How does a small protein grip a surface that is part exposed backbone, part charge and part grease? This site on a CopG family transcriptional regulator from Actinomycetes offers an arginine-rich strand beside helices bearing aromatic and aliphatic side chains.

Target: MVEQKKPGHRDRGRRRQLMSRVPDDQYAVYEAEAHKLGIPIGSYATMELAKLHKLPIPQYILDELKRAKERREAEAREAARDQIAGLDSLEGGRPLARSA

Starting binder, a 67-residue minibinder: GSDKYVEFDFGQDDEDSKWIVLDIEDDGGGEEEWRKKVDPYIEAMKELMKKNEDKVKEIRKKKKKKS

Modelled complex:
């Protein structure tokens, strides 16, 4: 029987941690940027460092970015649906809700 | 040697600081190989801090006004 790594869950390859201590105001900048992207601050930092040194962006980060983008798009659809649902109480409401 | 993490301090801080955890691939080449992978990240971290310095200066200005 072949011992294989279990893909996807915790297994992003064998990884060791570089714990980077930064001044609080630097951390705040990175936290804000990561929040805009919807990914962990560590993933944001790793990605930016890879870019600066022309290293490959780890696939797990690309996956996090994809999922974060999908979440934002889903939230936008839900917000649009909530707006339409709010008008739905009058049945046929305002024509701006695609009355055609 | 075989520790699960390495610590680096990028800001000789005499003020508040926080930790960012970077997961760096260890392909089993040992400590020396892993450090070779880490060195570019350490250099890049210095560059990233410099690249964002304008934003940091704005934050520091706001902190000075509050203090």
């Amino acid at each position: 029987m072949v011992e294989q790594k279990k893909p996807g869950h915790r297994d992003r390859g064998r990884r060791r941690q570089l714990m980077s201590r930064v001044p609080d105001d630097q951390y705040a900048v990175y936290e804000a940027e990561a929040h805009k992207l919807g990914i962990p601050i560590g993933s944001y930092a790793t990605m930016e460092l890879a870019k600066l040194h022309k290293l490959p962006i780890p696939q797990y980060i690309l996956d996090e970015l994809k999922r974060a983008k999908e979440r934002r798009e889903a939230e936008a659809r839900e917000a649009a649906r909530d707006q339409i649902a709010g008008l739905d109480s009058l049945e046929g409401g305002r024509p701006l809700a695609r009355s055609a | 040697g075989s520790d699960k993490y390495v610590e680096f301090d990028f800001g000789q801080d005499d003020e508040d600081s926080k930790w960012i955890v970077l997961d760096i691939e260890d392909d089993g080449g040992g400590e020396e190989e892993w450090r070779k992978k880490v060195d570019p990240y350490i250099e890049a971290m210095k560059e990233l801090m410099k690249k964002n310095e304008d934003k940091v200066k704005e934050i520091r200005k706001k902190k000075k006004k509050k203090s």

All structures and binding outcomes here are computed, not measured.

The binder pairs two strands with the target's strand, around Arg14 to Val22, and lays a helix across the target's helices. Each candidate is made from the template, the best design so far. Mutated residues are always the binder's, and the partners they contact are the target's.

## Candidate 1: D9A/I59A

Asp9, in the first strand, rests against Arg21, while helical Ile59 only grazes Asp25 and Val29. The prediction is that D9A/I59A weakens binding, and the template stays. No reliable complex emerges to inspect. Removing an acid beside an arginine may be costly, but the shortened Ile59 could also be responsible.

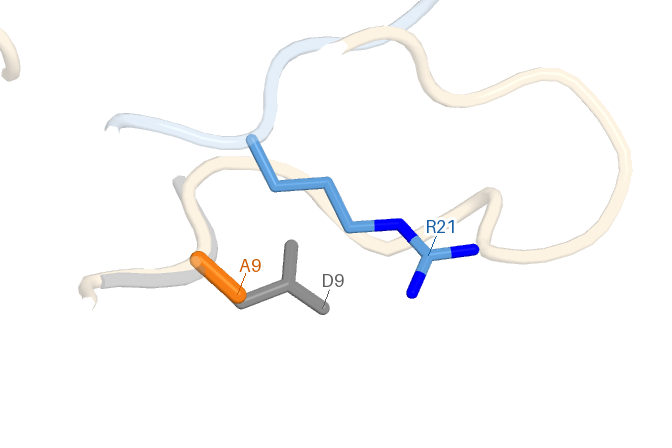
D9A beside target Arg21, with the old side chain gray, the new one orange and target residues blue. Dashes in these pictures mark polar contacts in a single prediction; the description keeps to bonds found in a majority of the models.

## Candidate 2: E31K/L48V

Consider two helix mutations: Glu31 forms a salt bridge with Arg16, and Leu48 nestles against Tyr30, Leu49 and Leu52. Predicted affinity is lowered, so both are dropped. Lys31 hardly reaches Arg16, and Val48 retains only Tyr30. Charge reversal and thinner hydrophobic packing are both plausible causes.

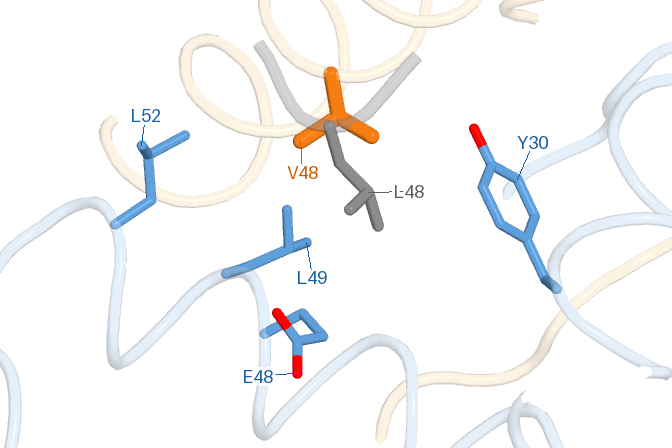
L48V with target Tyr30, Glu48, Leu49 and Leu52.

## Candidate 3: V6I/F10L/E25P

Val6 makes backbone hydrogen bonds with Gln17 and Met19. Loop residue Phe10 bonds to Arg21's backbone and leans on Ser20 and Val22, while strand residue Glu25 brushes Arg14 and Arg15. With V6I/F10L/E25P, the binder is predicted to bind about as before, and the template stands. Ile6 gains Leu18 and Pro25 meets Pro58, but Leu10 keeps only its backbone bond. Gains and losses may cancel.

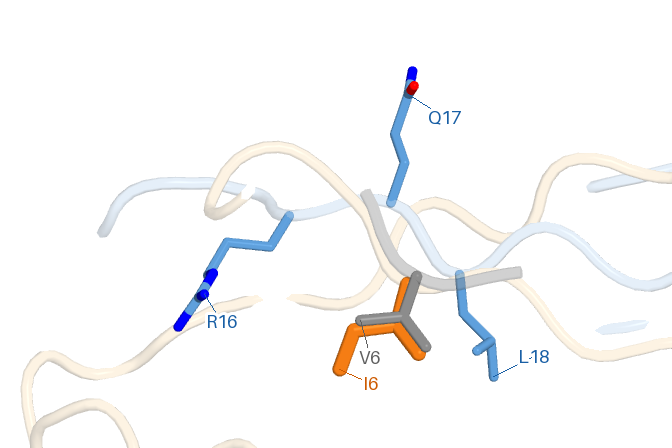
V6I with target Arg16, Gln17 and Leu18.

## Candidate 4: I20N/E31Q

Ile20, in the second strand, pairs with Ser20's backbone and sits among Val22, Tyr27, Tyr30 and Ile41; Glu31 bridges to Arg16. Applied to the template, I20N/E31Q yields a looser predicted binder and is discarded. The complex is too uncertain to read. A polar amide probably suits that hydrophobic pocket poorly, though neutralizing Glu31 may contribute.

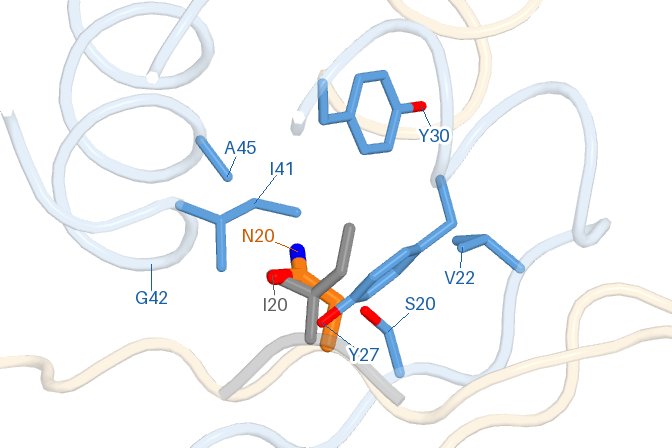
I20N with target Val22, Tyr27, Tyr30, Ile41 and nearby residues.

## Candidate 5: G11A/P40L

Gly11, in a loop, skims Arg21 and Pro23, and helical Pro40 skims His53. Benchmarked against the template, G11A/P40L ranks higher for predicted binding and replaces it. Ala11 forms a backbone hydrogen bond with Arg21 and fits against Arg21, Val22 and Pro23, while Leu40 reaches Leu55. Both add nonpolar contact, and removing proline may also steady the helix, so the credit cannot be divided.

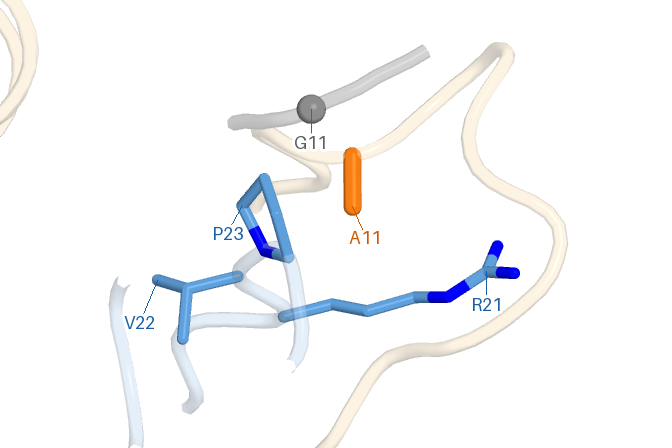
G11A with target Arg21, Val22 and Pro23.

## Candidate 6: D16W/E53T

Loop residue Asp16 lies against Asp24, bonded backbone to backbone, and helical Glu53 has only a glancing contact with Gln26. The variant's affinity is estimated to be close to the template's, and it is set aside. Trp16 reproduces the aspartate's contacts, and Thr53 has no lasting partner. The large ring apparently finds nothing extra to cover.

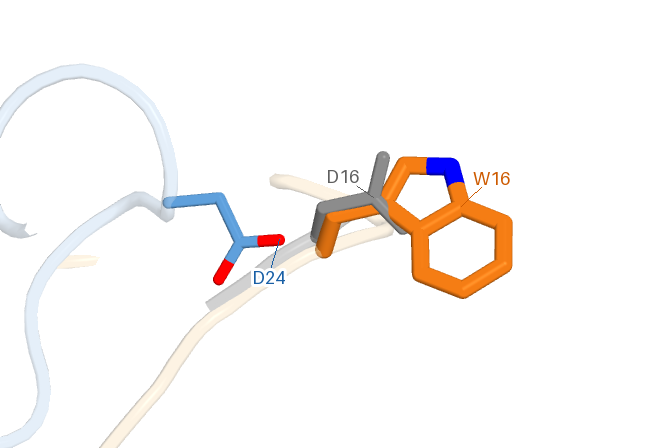
D16W beside target Asp24.

## Candidate 7: D26E/K63L

Asp26, in the second strand, bonds to Arg14's backbone and forms a salt bridge with Arg16. Helical Lys63 bridges to Asp24 and Asp25. The expectation is that D26E/K63L leaves binding essentially unchanged, so the template remains. Glu26 preserves both interactions and also lies along Arg14, whereas Leu63 loses contact. The lysine's bridges may be worth little, as exposed ones often are, or Glu26 may compensate.

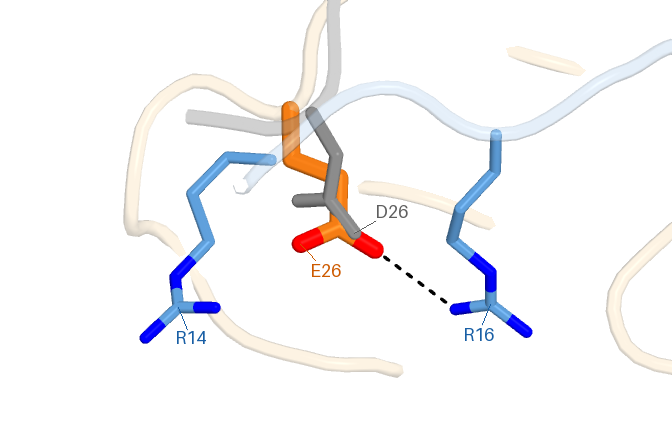
D26E with target Arg14 and Arg16.

## Candidate 8: D16K/L48F

Consider D16K/L48F, where Asp16 adjoins Asp24, and Leu48 now touches Tyr30, Glu48 and Leu49. Computed affinity is raised, and this becomes the template. Lys16 keeps the backbone bond to Asp24 without forming a salt bridge. Phe48 holds the leucine's partners and adds Tyr44 and Leu52. Fuller filling of this largely hydrophobic patch is the likelier explanation, although removing an acid near Asp24 could help.

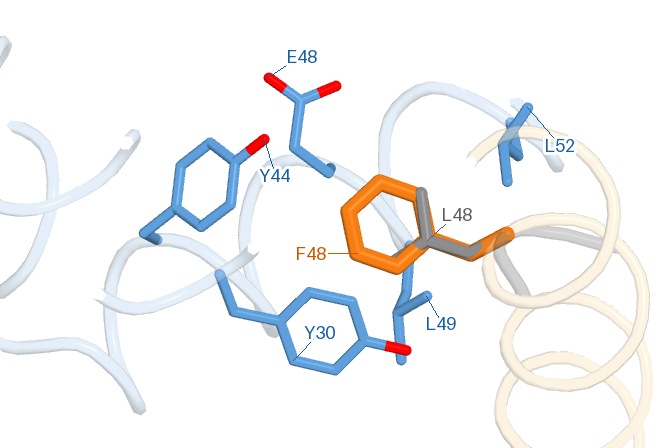
L48F with target Tyr30, Tyr44, Glu48, Leu49 and Leu52.

## Candidate 9: F48I/R60K

Phe48 spans the patch from Tyr30 and Tyr44 to Leu52, and Arg60, farther along the helix, forms a salt bridge with Asp25. Carrying F48I/R60K, the binder is predicted to bind less readily, and neither mutation is kept. Ile48 misses Tyr44, and Lys60 fails to hold Asp25 despite its positive charge. Both replacements have less reach, which may explain the decline.

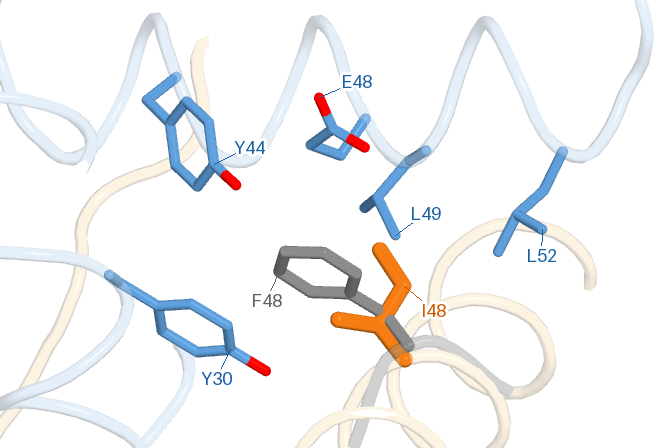
F48I with target Tyr30, Tyr44, Glu48, Leu49 and Leu52.

## Candidate 10: D23E/V56A

Asp23, in the second strand, hydrogen-bonds to Gln17 and meets Tyr60 through packing and a backbone bond. Helical Val56 sits against Asp25 and Gln26. D23E/V56A yields a tighter modelled binder and is carried forward. Glu23 keeps Tyr60 and trades Gln17 for a salt bridge with Arg15, probably thanks to its extra methylene. Ala56 retains both partners and may let the helix settle closer, since binder Ile59 now engages target Ala28.

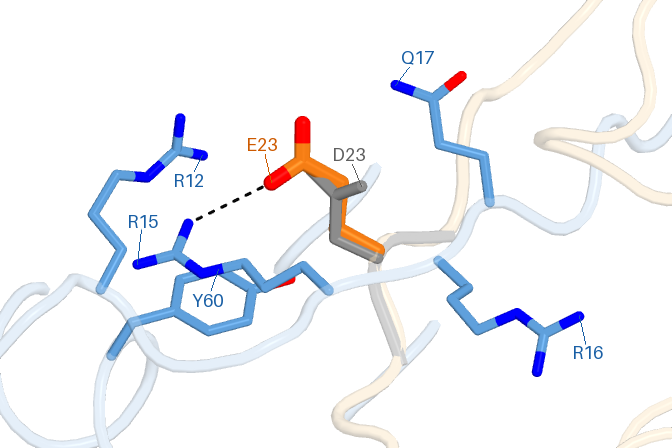
D23E with target Arg12, Arg15, Arg16, Gln17 and Tyr60.

## Candidate 11: Y5S/K16D

Tyr5, just ahead of the first strand, covers Gln17 and Met19, while Lys16 touches Asp24 and bonds to its backbone. Against the template, Y5S/K16D ranks about equally for predicted binding and is not adopted. Ser5 gives up Met19, and Asp16 keeps its contacts while placing like charges together. Neither change seems to matter much here.

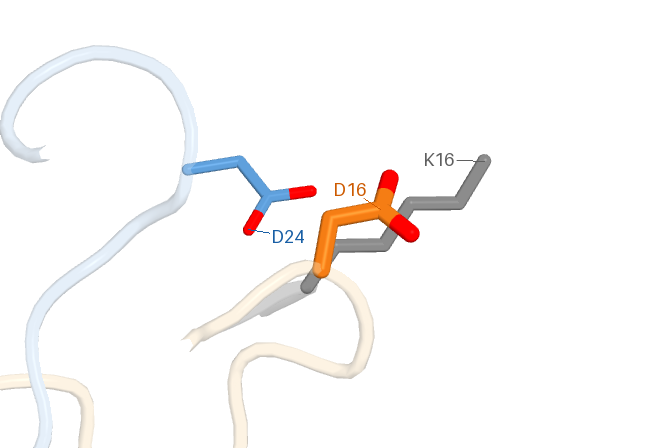
K16D beside target Asp24.

## Candidate 12: E23L/E47K/F48E

Glu23 bridges to Arg15 and contacts Tyr60. In the helix, Glu47 hydrogen-bonds to His53 and Phe48 fills the patch around Tyr30. Affinity is estimated to be lower than the template's, so all three are dropped. Leu23 still touches Arg15 but cannot pair with its charge, and Lys47 loses His53. Binder Glu48 sheds Tyr44 and Leu52 and approaches the target's own Glu48. That repulsion is a likely cost, though not an isolated one.

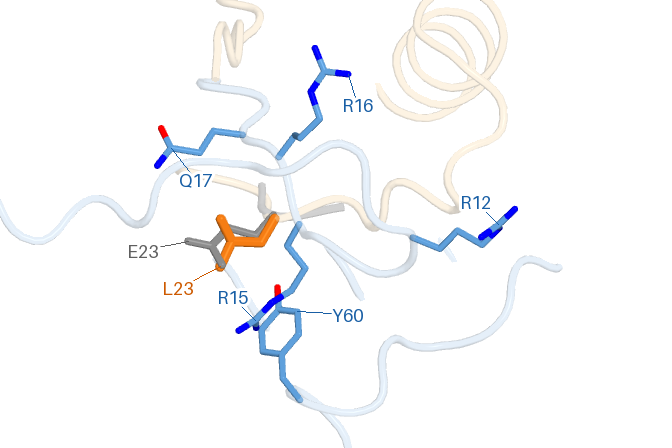
E23L with target Arg12, Arg15, Arg16, Gln17 and Tyr60.

## Candidate 13: S2P/K16D/K46F

Neither Ser2, near the N-terminus, nor helical Lys46 has a steady partner; Lys16 lies against Asp24 and bonds to its backbone. The prediction is that S2P/K16D/K46F strengthens binding, making it the new template. Pro2 and Phe46 stay clear of the target, and Asp16 touches Asp24 without the backbone bond. Binder Ala11 recovers a backbone bond to target Arg21, but it also does so in candidates 11 and 12. The contacts do not explain this gain.

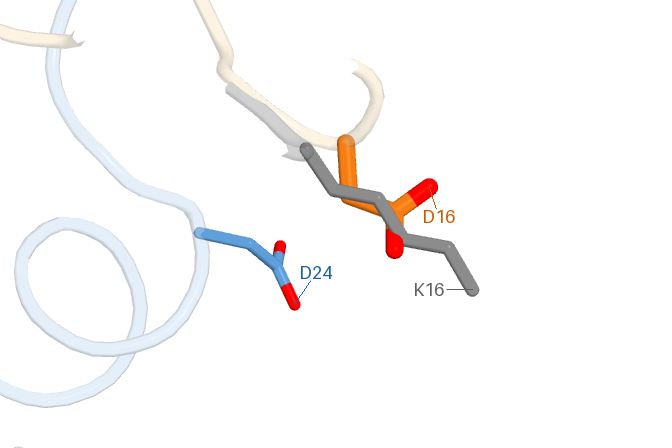
K16D beside target Asp24.

## Candidate 14: F8L/Y41L

Consider F8L/Y41L. Phe8, in the first strand, pairs through its backbone with Met19 and Arg21, and helical Tyr41 spreads across Thr46, Leu49, Ala50 and Leu55. Predicted affinity falls, and the template is retained. Leu8 preserves the pairing, but Leu41 keeps only Leu49 while picking up Leu18. The lost aromatic coverage is the more visible cause, although Phe8 might support the binder's own fold.

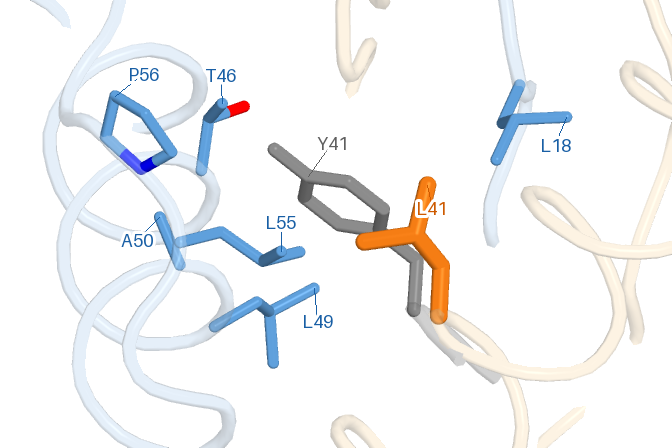
Y41L with target Leu18, Thr46, Leu49, Ala50, Leu55 and Pro56.

## Candidate 15: E7Q/I24V

Both sites lie in strands: Glu7 rests on Met19, and Ile24 touches Leu18 while bonding to Arg16's backbone. With E7Q/I24V, the binder is expected to bind much as before, so the template stays. Gln7 and Val24 keep all these contacts, suggesting that neither the charge nor the extra carbon is essential.

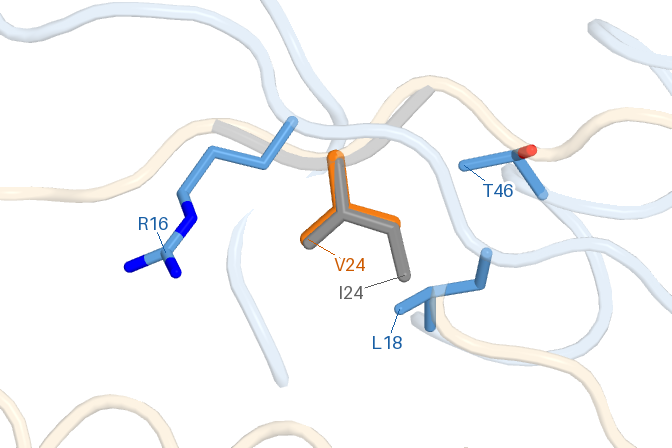
I24V with target Arg16, Leu18 and Thr46.

## Candidate 16: D3P/K4N

In the N-terminal loop, Asp3 only brushes Arg16, and Lys4 has no persistent partner. D3P/K4N yields a predicted binder roughly equivalent to the template and is not kept. Pro3 gains a backbone hydrogen bond to Arg16, and Asn4 one to Gln17. Bonds at an exposed chain end may do little more than replace those with water.

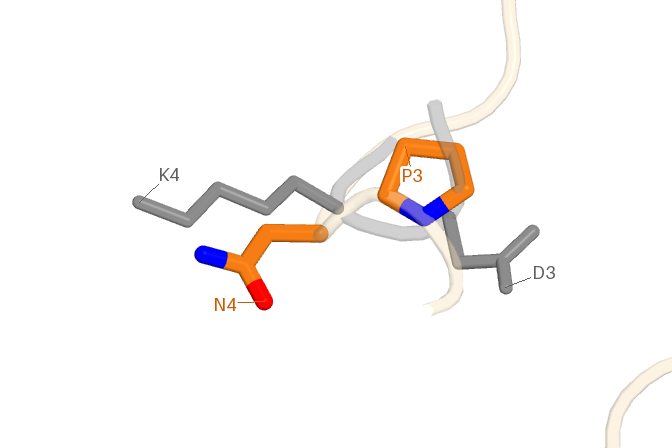
D3P and K4N, with no target residue near enough to be drawn.

## What this target wants

The best design is candidate 13, predicted to bind far better than the start. It carries S2P, G11A, D23E, P40L, K46F, L48F and V56A, with position 16 back at aspartate.

Final binder: GPDKYVEFDFAQDDEDSKWIVLEIEDDGGGEEEWRKKVDLYIEAMFEFMKKNEDKAKEIRKKKKKKS

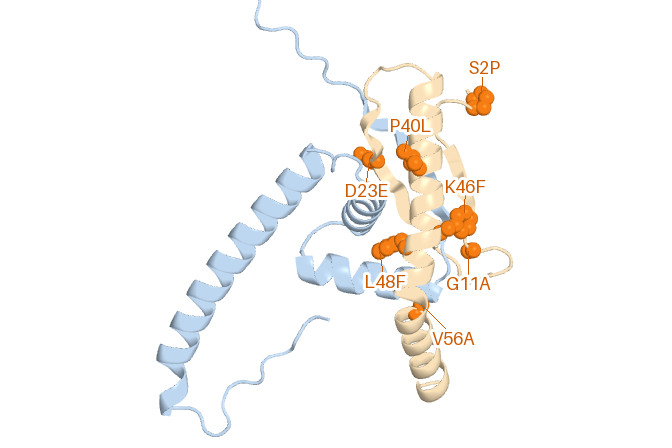
The whole final complex, with the target pale blue, the binder pale orange and side chains that differ from the start as orange spheres.

Because every candidate combines mutations, individual preferences remain inferences. The predictions favor preserving the backbone pairing on both sides of the target's strand and surrounding it with hydrophobic contact. On the binder, that means isoleucine at 20 for the pocket by target Val22 and Tyr27, and aromatics at 41 and 48 for the helical surface around target Leu49. Ala11 and Leu40 add nonpolar contact at the margins.

They also favor acids facing the target's arginines: binder Asp9 at Arg21, Glu23 at Arg15, and Asp26 and Glu31 at Arg16. Binder Arg60, facing target Asp25, is worth keeping, while positions 3 to 5, 7 and 16 appear tolerant. The changes to avoid, on these predictions, are polar residues at 20, smaller or acidic ones at 48, a smaller one at 41, and loss of the acids at 9, 23 and 31.